# Mutations in a nanobody against a bacterial 3-keto-disaccharide hydrolase domain-containing protein

The target, a bacterial 3-keto-disaccharide hydrolase domain-containing protein: MPRYAAVLPLLLLAACRPDAPPPPEPAPPVAVATDAVATDEEGFVPLFNGTDLTGWTGDTDGYAVEDGQLICLKDGGGNLYVDRDFSDFVLRFAFKLEPGGNNGVGIRAERGKDAAYHGMEIQILDDSAPEYADLKPWQYHGSIYGVAAAERGHQKPVGAWNEQEIRAEGTRITVTLNGHVIVDVDLTEVAPDGRTVDGRAHPGLFNERGAIGFLGHGHRIAFRDIRIKEL

The starting binder, a nanobody (VHH) of 119 residues: EVQLVESGGGLVQPGGSLTLSCAASGFTFWLSGMAWYRQAPGKKRELVAGISEFGLTDYMDSVKGRFTISRDNAKNSVYLQMNSLRAEDTAVYYCATGFDFKLGIALVWGQGTLVTVSS

The site consisted mostly of loops, with a few strand residues and a short helical stretch. Here the target presented acidic side chains (D59, D61, D75, D114, E121), a run of glycines from G76 to G78, and several rings (Y117, Y132, Y145, H217, H219). Numbering is sequential along each chain and follows no antibody scheme. All structures and effects on binding were computed, so they are plausible estimates that no experiment has checked.

## Step 1: F101->S and I105->R

The binder was modified through F101->S and I105->R, and its predicted affinity fell. Both mutations replaced hydrophobic CDR3 side chains with polar ones. Neither the start nor the variant could be placed reliably on the target, so no contacts explained the drop. The start remained the running best.

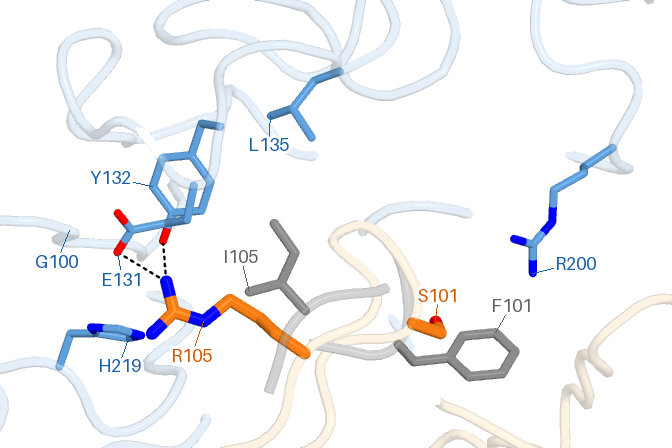
F101->S and I105->R with target E131, Y132, L135 and H219, showing old side chains in gray, new ones in orange and target residues in blue. These views use one predicted model apiece and draw its polar contacts as dashes; only those that persist from model to model count as bonds in the text.

## Step 2: K102->M and L107->S

For this binder, K102->M with L107->S was predicted to hinder binding. CDR3 gave up a positive charge at one position and hydrophobic bulk at the other. Either loss could have mattered, but the binding mode was still uncertain, and the start was retained.

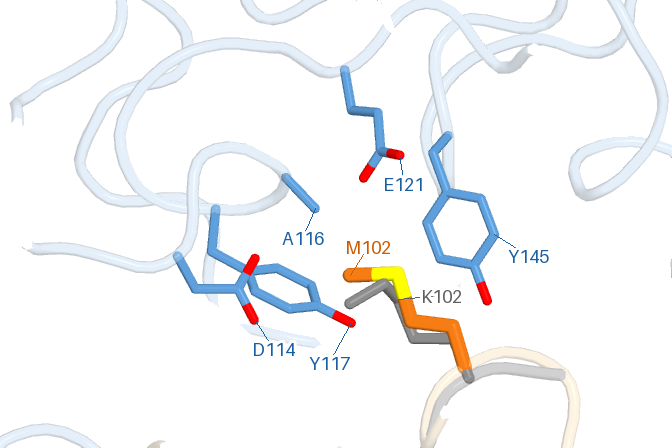
K102->M with target D114, Y117, E121 and Y145, the old binder laid onto the new pose.

## Step 3: K102->R and L107->M

What K102->R and L107->M did to modelled binding was strengthen it. The binder now took up a credible pose. Its R102 formed salt bridges with target D114 and E121, lay against A116, E121 and Y145, and hydrogen-bonded to H217, with further hydrogen bonds through the backbone to target Q139 and Y145. Binder M107 rested on target H219.

A long, cationic side chain suits such an acidic spot, and a flexible methionine can fit closely against a ring. The mutations came together, however, so neither could claim the gain alone. Both were carried forward.

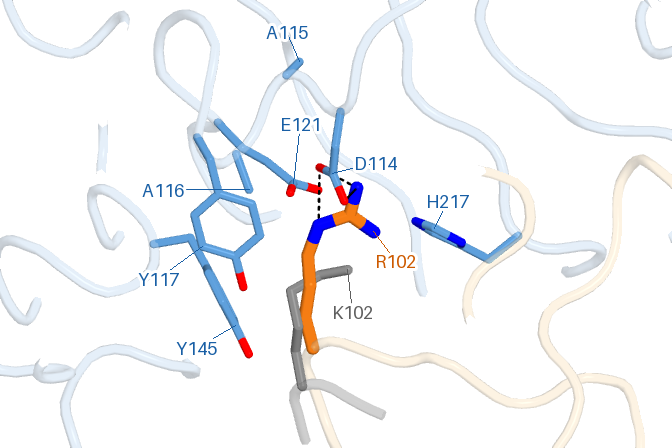
K102->R with target D114, A116, E121, Y145 and H217.

## Step 4: F54->H

Introducing F54->H into the binder sharply decreased its predicted affinity. In CDR2, F54 had lain along the target loop of G112, K113 and D114; with histidine, the complex had no dependable arrangement. The smaller, more polar ring probably covered that loop less well. F54 was kept.

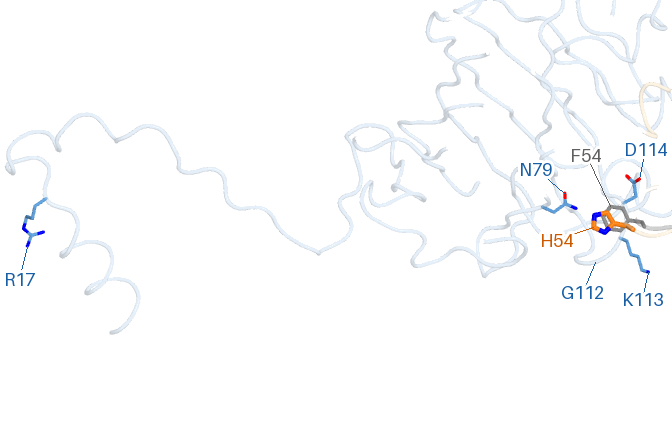
F54->H with target N79, G112, K113 and D114.

## Step 5: G55->L

Computed binding by the G55->L variant resembled that of the running best. Although next to binder F54, neither glycine nor leucine touched the target consistently, which suggested that the added bulk lay outside the interface. The mutation was not carried forward.

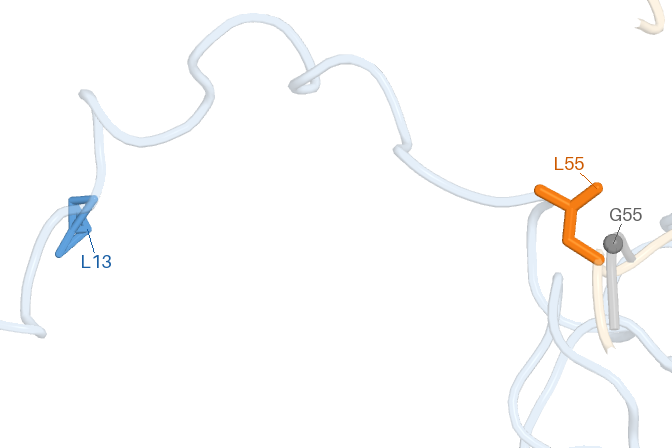
G55->L with target L13.

## Step 6: L31->Y and R102->K

Consider L31->Y with R102->K. Relative to the running best, predicted affinity was raised. In CDR1, L31 had reached only target D59, whereas Y31 spread across D59, D61, G62, G77 and G78. Glycines leave the backbone exposed, offering a good seat for a flat ring. Binder K102 kept the salt bridges and backbone hydrogen bonds, lost the bond to target H217 and the packing against E121, and came to lie against Y117.

The pose also shifted: binder V2 and F27 met target D75, binder M107 reached target G218, and binder F101 left target R200. Tyrosine's broader footprint was a plausible source of the gain, though this step did not isolate it. Both mutations entered the running best.

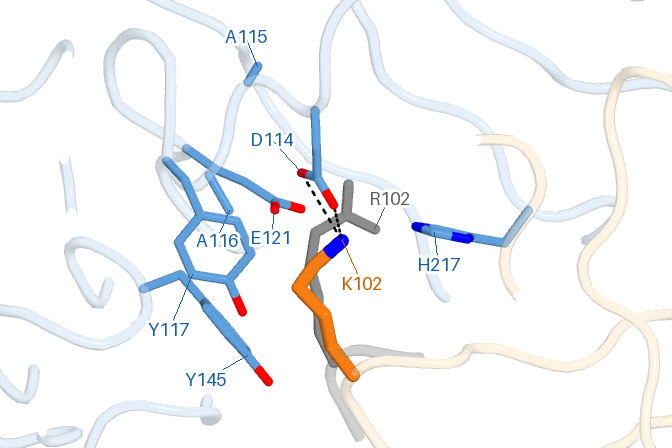
R102->K with target D114, Y117, E121, Y145 and H217.

## Step 7: L56->G and L103->K

With the binder modified through L56->G and L103->K, its expected affinity fell steeply. In CDR3, L103 had nestled against target L135 and Q139, while L56 in CDR2 had no lasting contact. The variant could not be positioned with confidence. Charge on a leucine's packing surface may have been costly, or glycine may have loosened CDR2. Neither mutation was kept.

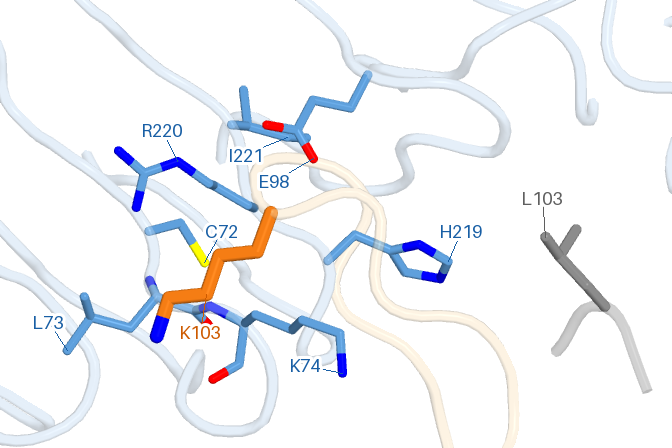
L103->K with target K74, E98, H219 and R220, the variant laid onto the earlier design's pose.

## Step 8: L56->G and K102->R

For this binder, L56->G with K102->R greatly hindered predicted binding. The pose in which K102 bridged target D114 and E121 gave way to an uncertain one. Arginine had fitted there in step 3, so some suspicion fell on L56->G, shared with step 7. Still, the pose had shifted since step 3 and might no longer have suited arginine. The running best stood.

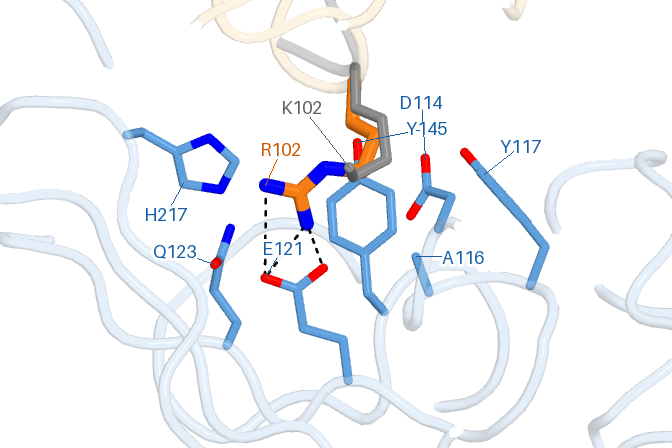
K102->R with target D114, E121, Q123, Y145 and H217.

## Step 9: Y31->R

What Y31->R did to computed binding was weaken it. R31 made salt bridges with target D59 and D61 and still touched G78, but no longer covered G62 or G77. As the pose moved, binder V2 and F27 left target D75, and binder M107 left target G218. Matching the charge of this patch apparently counted for less than matching its shape, and Y31 stayed.

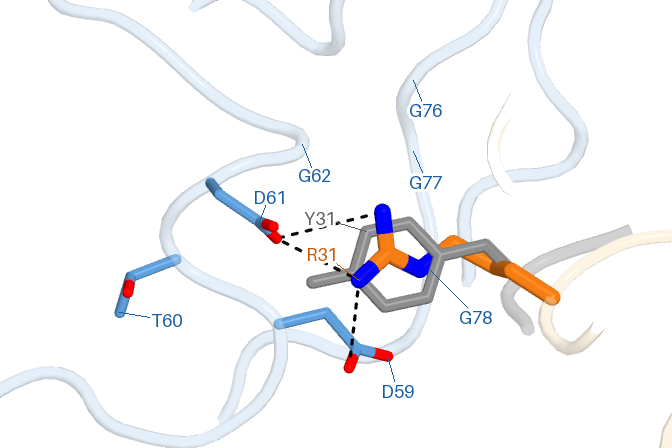
Y31->R with target D59, D61, G62, G77 and G78.

## Step 10: K102->R and L103->N

Introducing K102->R and L103->N greatly decreased the binder's modelled affinity. No trustworthy pose remained. Asparagine is a polar substitute for the leucine that had met target L135 and Q139, so lost hydrophobic packing was a reasonable guess, as in step 7. Arginine could also have contributed, as in step 8. Both mutations were discarded.

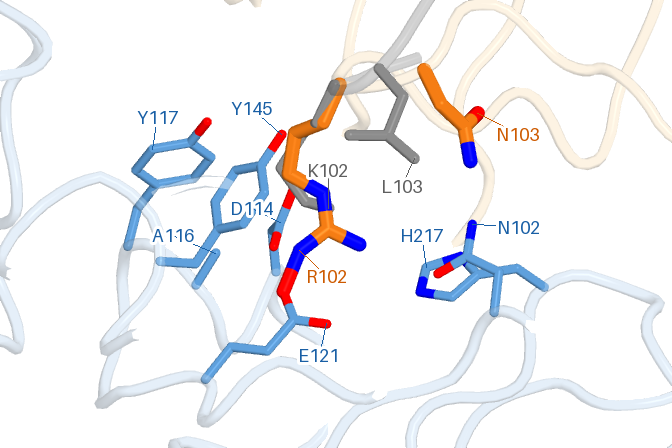
K102->R and L103->N with target N102, D114, E121 and Y145.

## Step 11: F54->D

Predicted binding by the F54->D variant trailed far behind that of the running best. The ring that had covered target G112, K113 and D114 was gone, and the binder's placement became unclear. Repulsion from target D114 may have played a part, but histidine had also fared badly, making loss of the hydrophobic ring the simpler inference. F54 was retained.

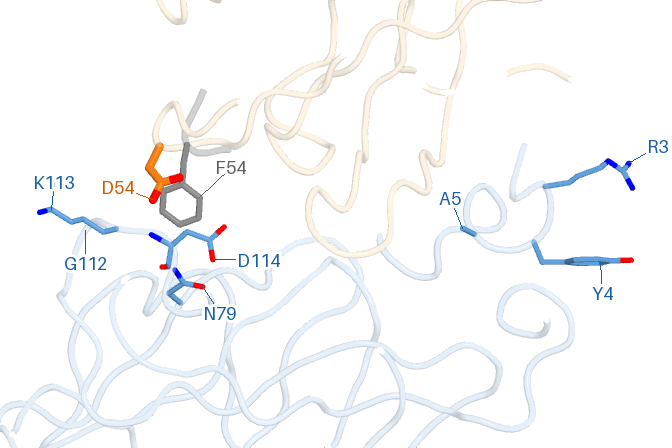
F54->D with target N79, G112, K113 and D114.

## Step 12: T28->I and D100->Y

Consider T28->I with D100->Y. Against the running best, computed affinity was much lowered. T28 in CDR1 had only grazed target D75, whereas D100 in CDR3 had hydrogen-bonded to target N102, a strand residue. The variant found no convincing pose. A bulky tyrosine in place of that short hydrogen-bonding group seemed the likelier cause, though the effects were not separated. Neither mutation went forward.

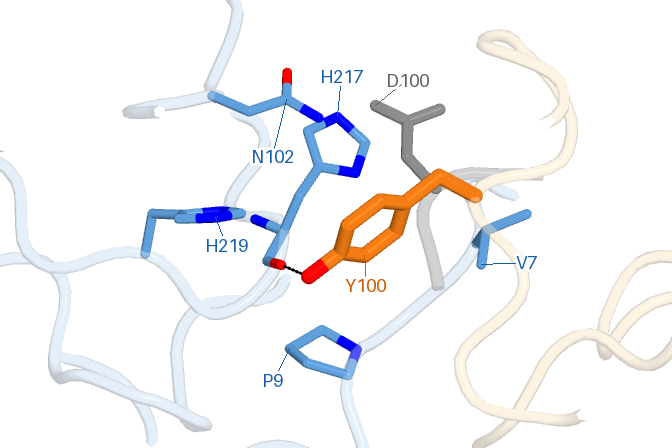
D100->Y with target N102, H217 and H219.

## Step 13: D100->E

The binder was modified through D100->E alone, and its predicted affinity fell sharply. Glutamate kept the charge and added just one methylene, yet the pose became unreliable. Reach and geometry therefore seemed to matter, whether for the hydrogen bond to target N102 or for the shape of CDR3. D100 stayed.

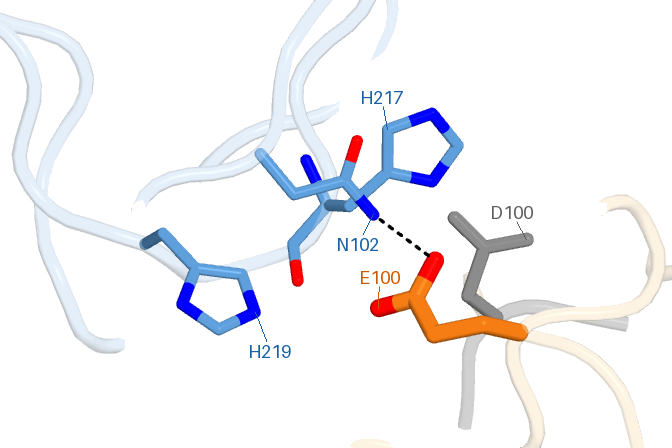
D100->E with target N102, H217 and H219.

## Step 14: Y31->W

For this binder, Y31->W was expected to hinder binding. In a shifted pose, W31 still lay against target D59 and D61 but lost G62, G77 and G78. Aromatic character alone was apparently insufficient, perhaps because the larger indole could not settle onto the glycines. The running best kept tyrosine.

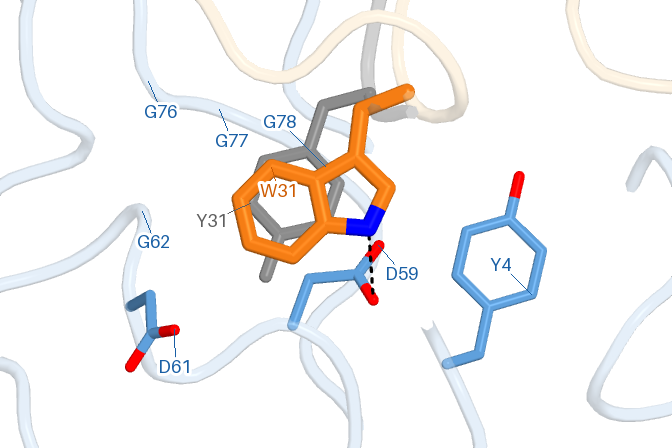
Y31->W with target D59, D61, G62, G77 and G78.

## Step 15: E53->S

What E53->S did to predicted binding was weaken it. The pose shifted, but neither residue at this CDR2 position engaged the target steadily, so the contacts left the result unexplained. E53 was kept.

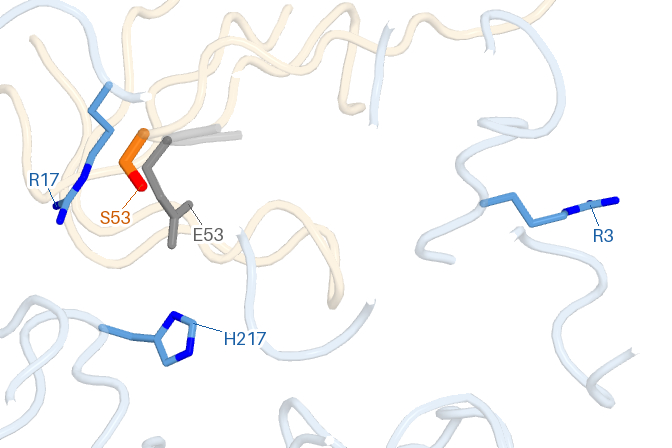
E53->S with target R3, R17 and H217.

## Step 16: W30->S

Introducing W30->S into the binder increased its computed affinity. Neither side chain at this CDR1 position had a persistent partner on the target, so the contacts offered no reason. Removing a bulky neighbour of binder Y31 might have eased the loop's conformation, but that was conjecture. The variant became the running best.

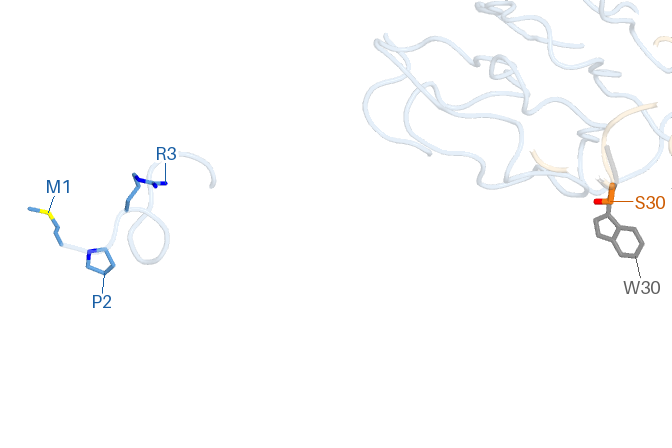
W30->S with target M1, P2 and R3.

## Step 17: Y31->R and D100->S

Modelled binding by the variant carrying Y31->R and D100->S fell far short of that of the running best. R31 formed salt bridges with target D59 and D61 and a hydrogen bond to the backbone of G76, but gave up the packing on G62, G77 and G78. Binder S100 merely brushed target N102, where aspartate had made a hydrogen bond.

The pose moved, bringing binder L56 onto target Y117 while parting binder V2 from target D75 and binder M107 from target G218. The drop exceeded that for Y31->R alone, suggesting an added cost from D100->S, although step 9 had been made with W30 still present. Neither mutation was kept.

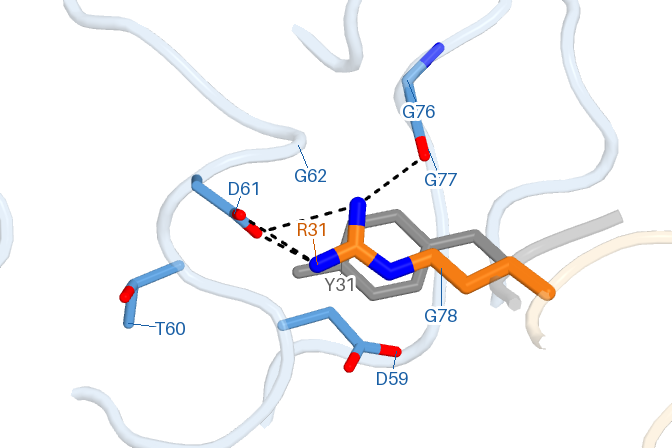
Y31->R with target D59, D61, G62, G76, G77 and G78.

## The final design: W30->S, L31->Y and L107->M

The best design overall came from step 16: EVQLVESGGGLVQPGGSLTLSCAASGFTFSYSGMAWYRQAPGKKRELVAGISEFGLTDYMDSVKGRFTISRDNAKNSVYLQMNSLRAEDTAVYYCATGFDFKLGIAMVWGQGTLVTVSS

It was predicted to bind far better than the start, with moderate confidence in the modelled interface. Binder position 102 had returned to its starting lysine.

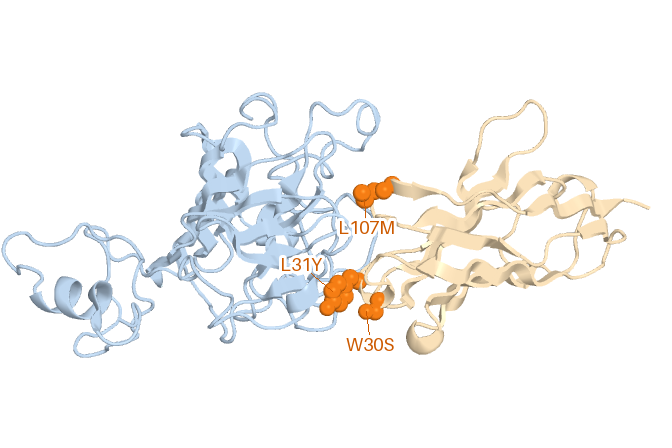
The whole final complex, with the target in pale blue, the binder in pale orange and the side chains from W30->S, L31->Y and L107->M as orange spheres.

## What this target wants from a binder

The predictions favored a CDR3 with a long, positive side chain at 102, lysine in the best design, paired with target D114 and E121, and a short aspartate at 100 bonded to target N102. Hydrophobic residues completed that loop's interface, though none was tested alone: binder L103 on target L135 and Q139, binder I105 on target Y132, and binder M107 on target G218 and H219.

Outside CDR3, they favored tyrosine at binder 31 across target D59, D61 and the nearby glycines, and phenylalanine at binder 54 along target G112 to D114. Binder V2, in the framework, and F27 added packing against target D75. Away from direct contact, serine was preferred to tryptophan at binder 30, glutamate was preferred to serine at 53, and 55 tolerated leucine.

The predictions argued against arginine or tryptophan at binder 31, polar replacements at 54, and even a conservative lengthening at 100. Glycine at 56 and polar residues at 103 were also suspect, on evidence from paired mutations only. Acidic as the site was, extra salt bridges did not appear to make up for losing a well-fitted ring.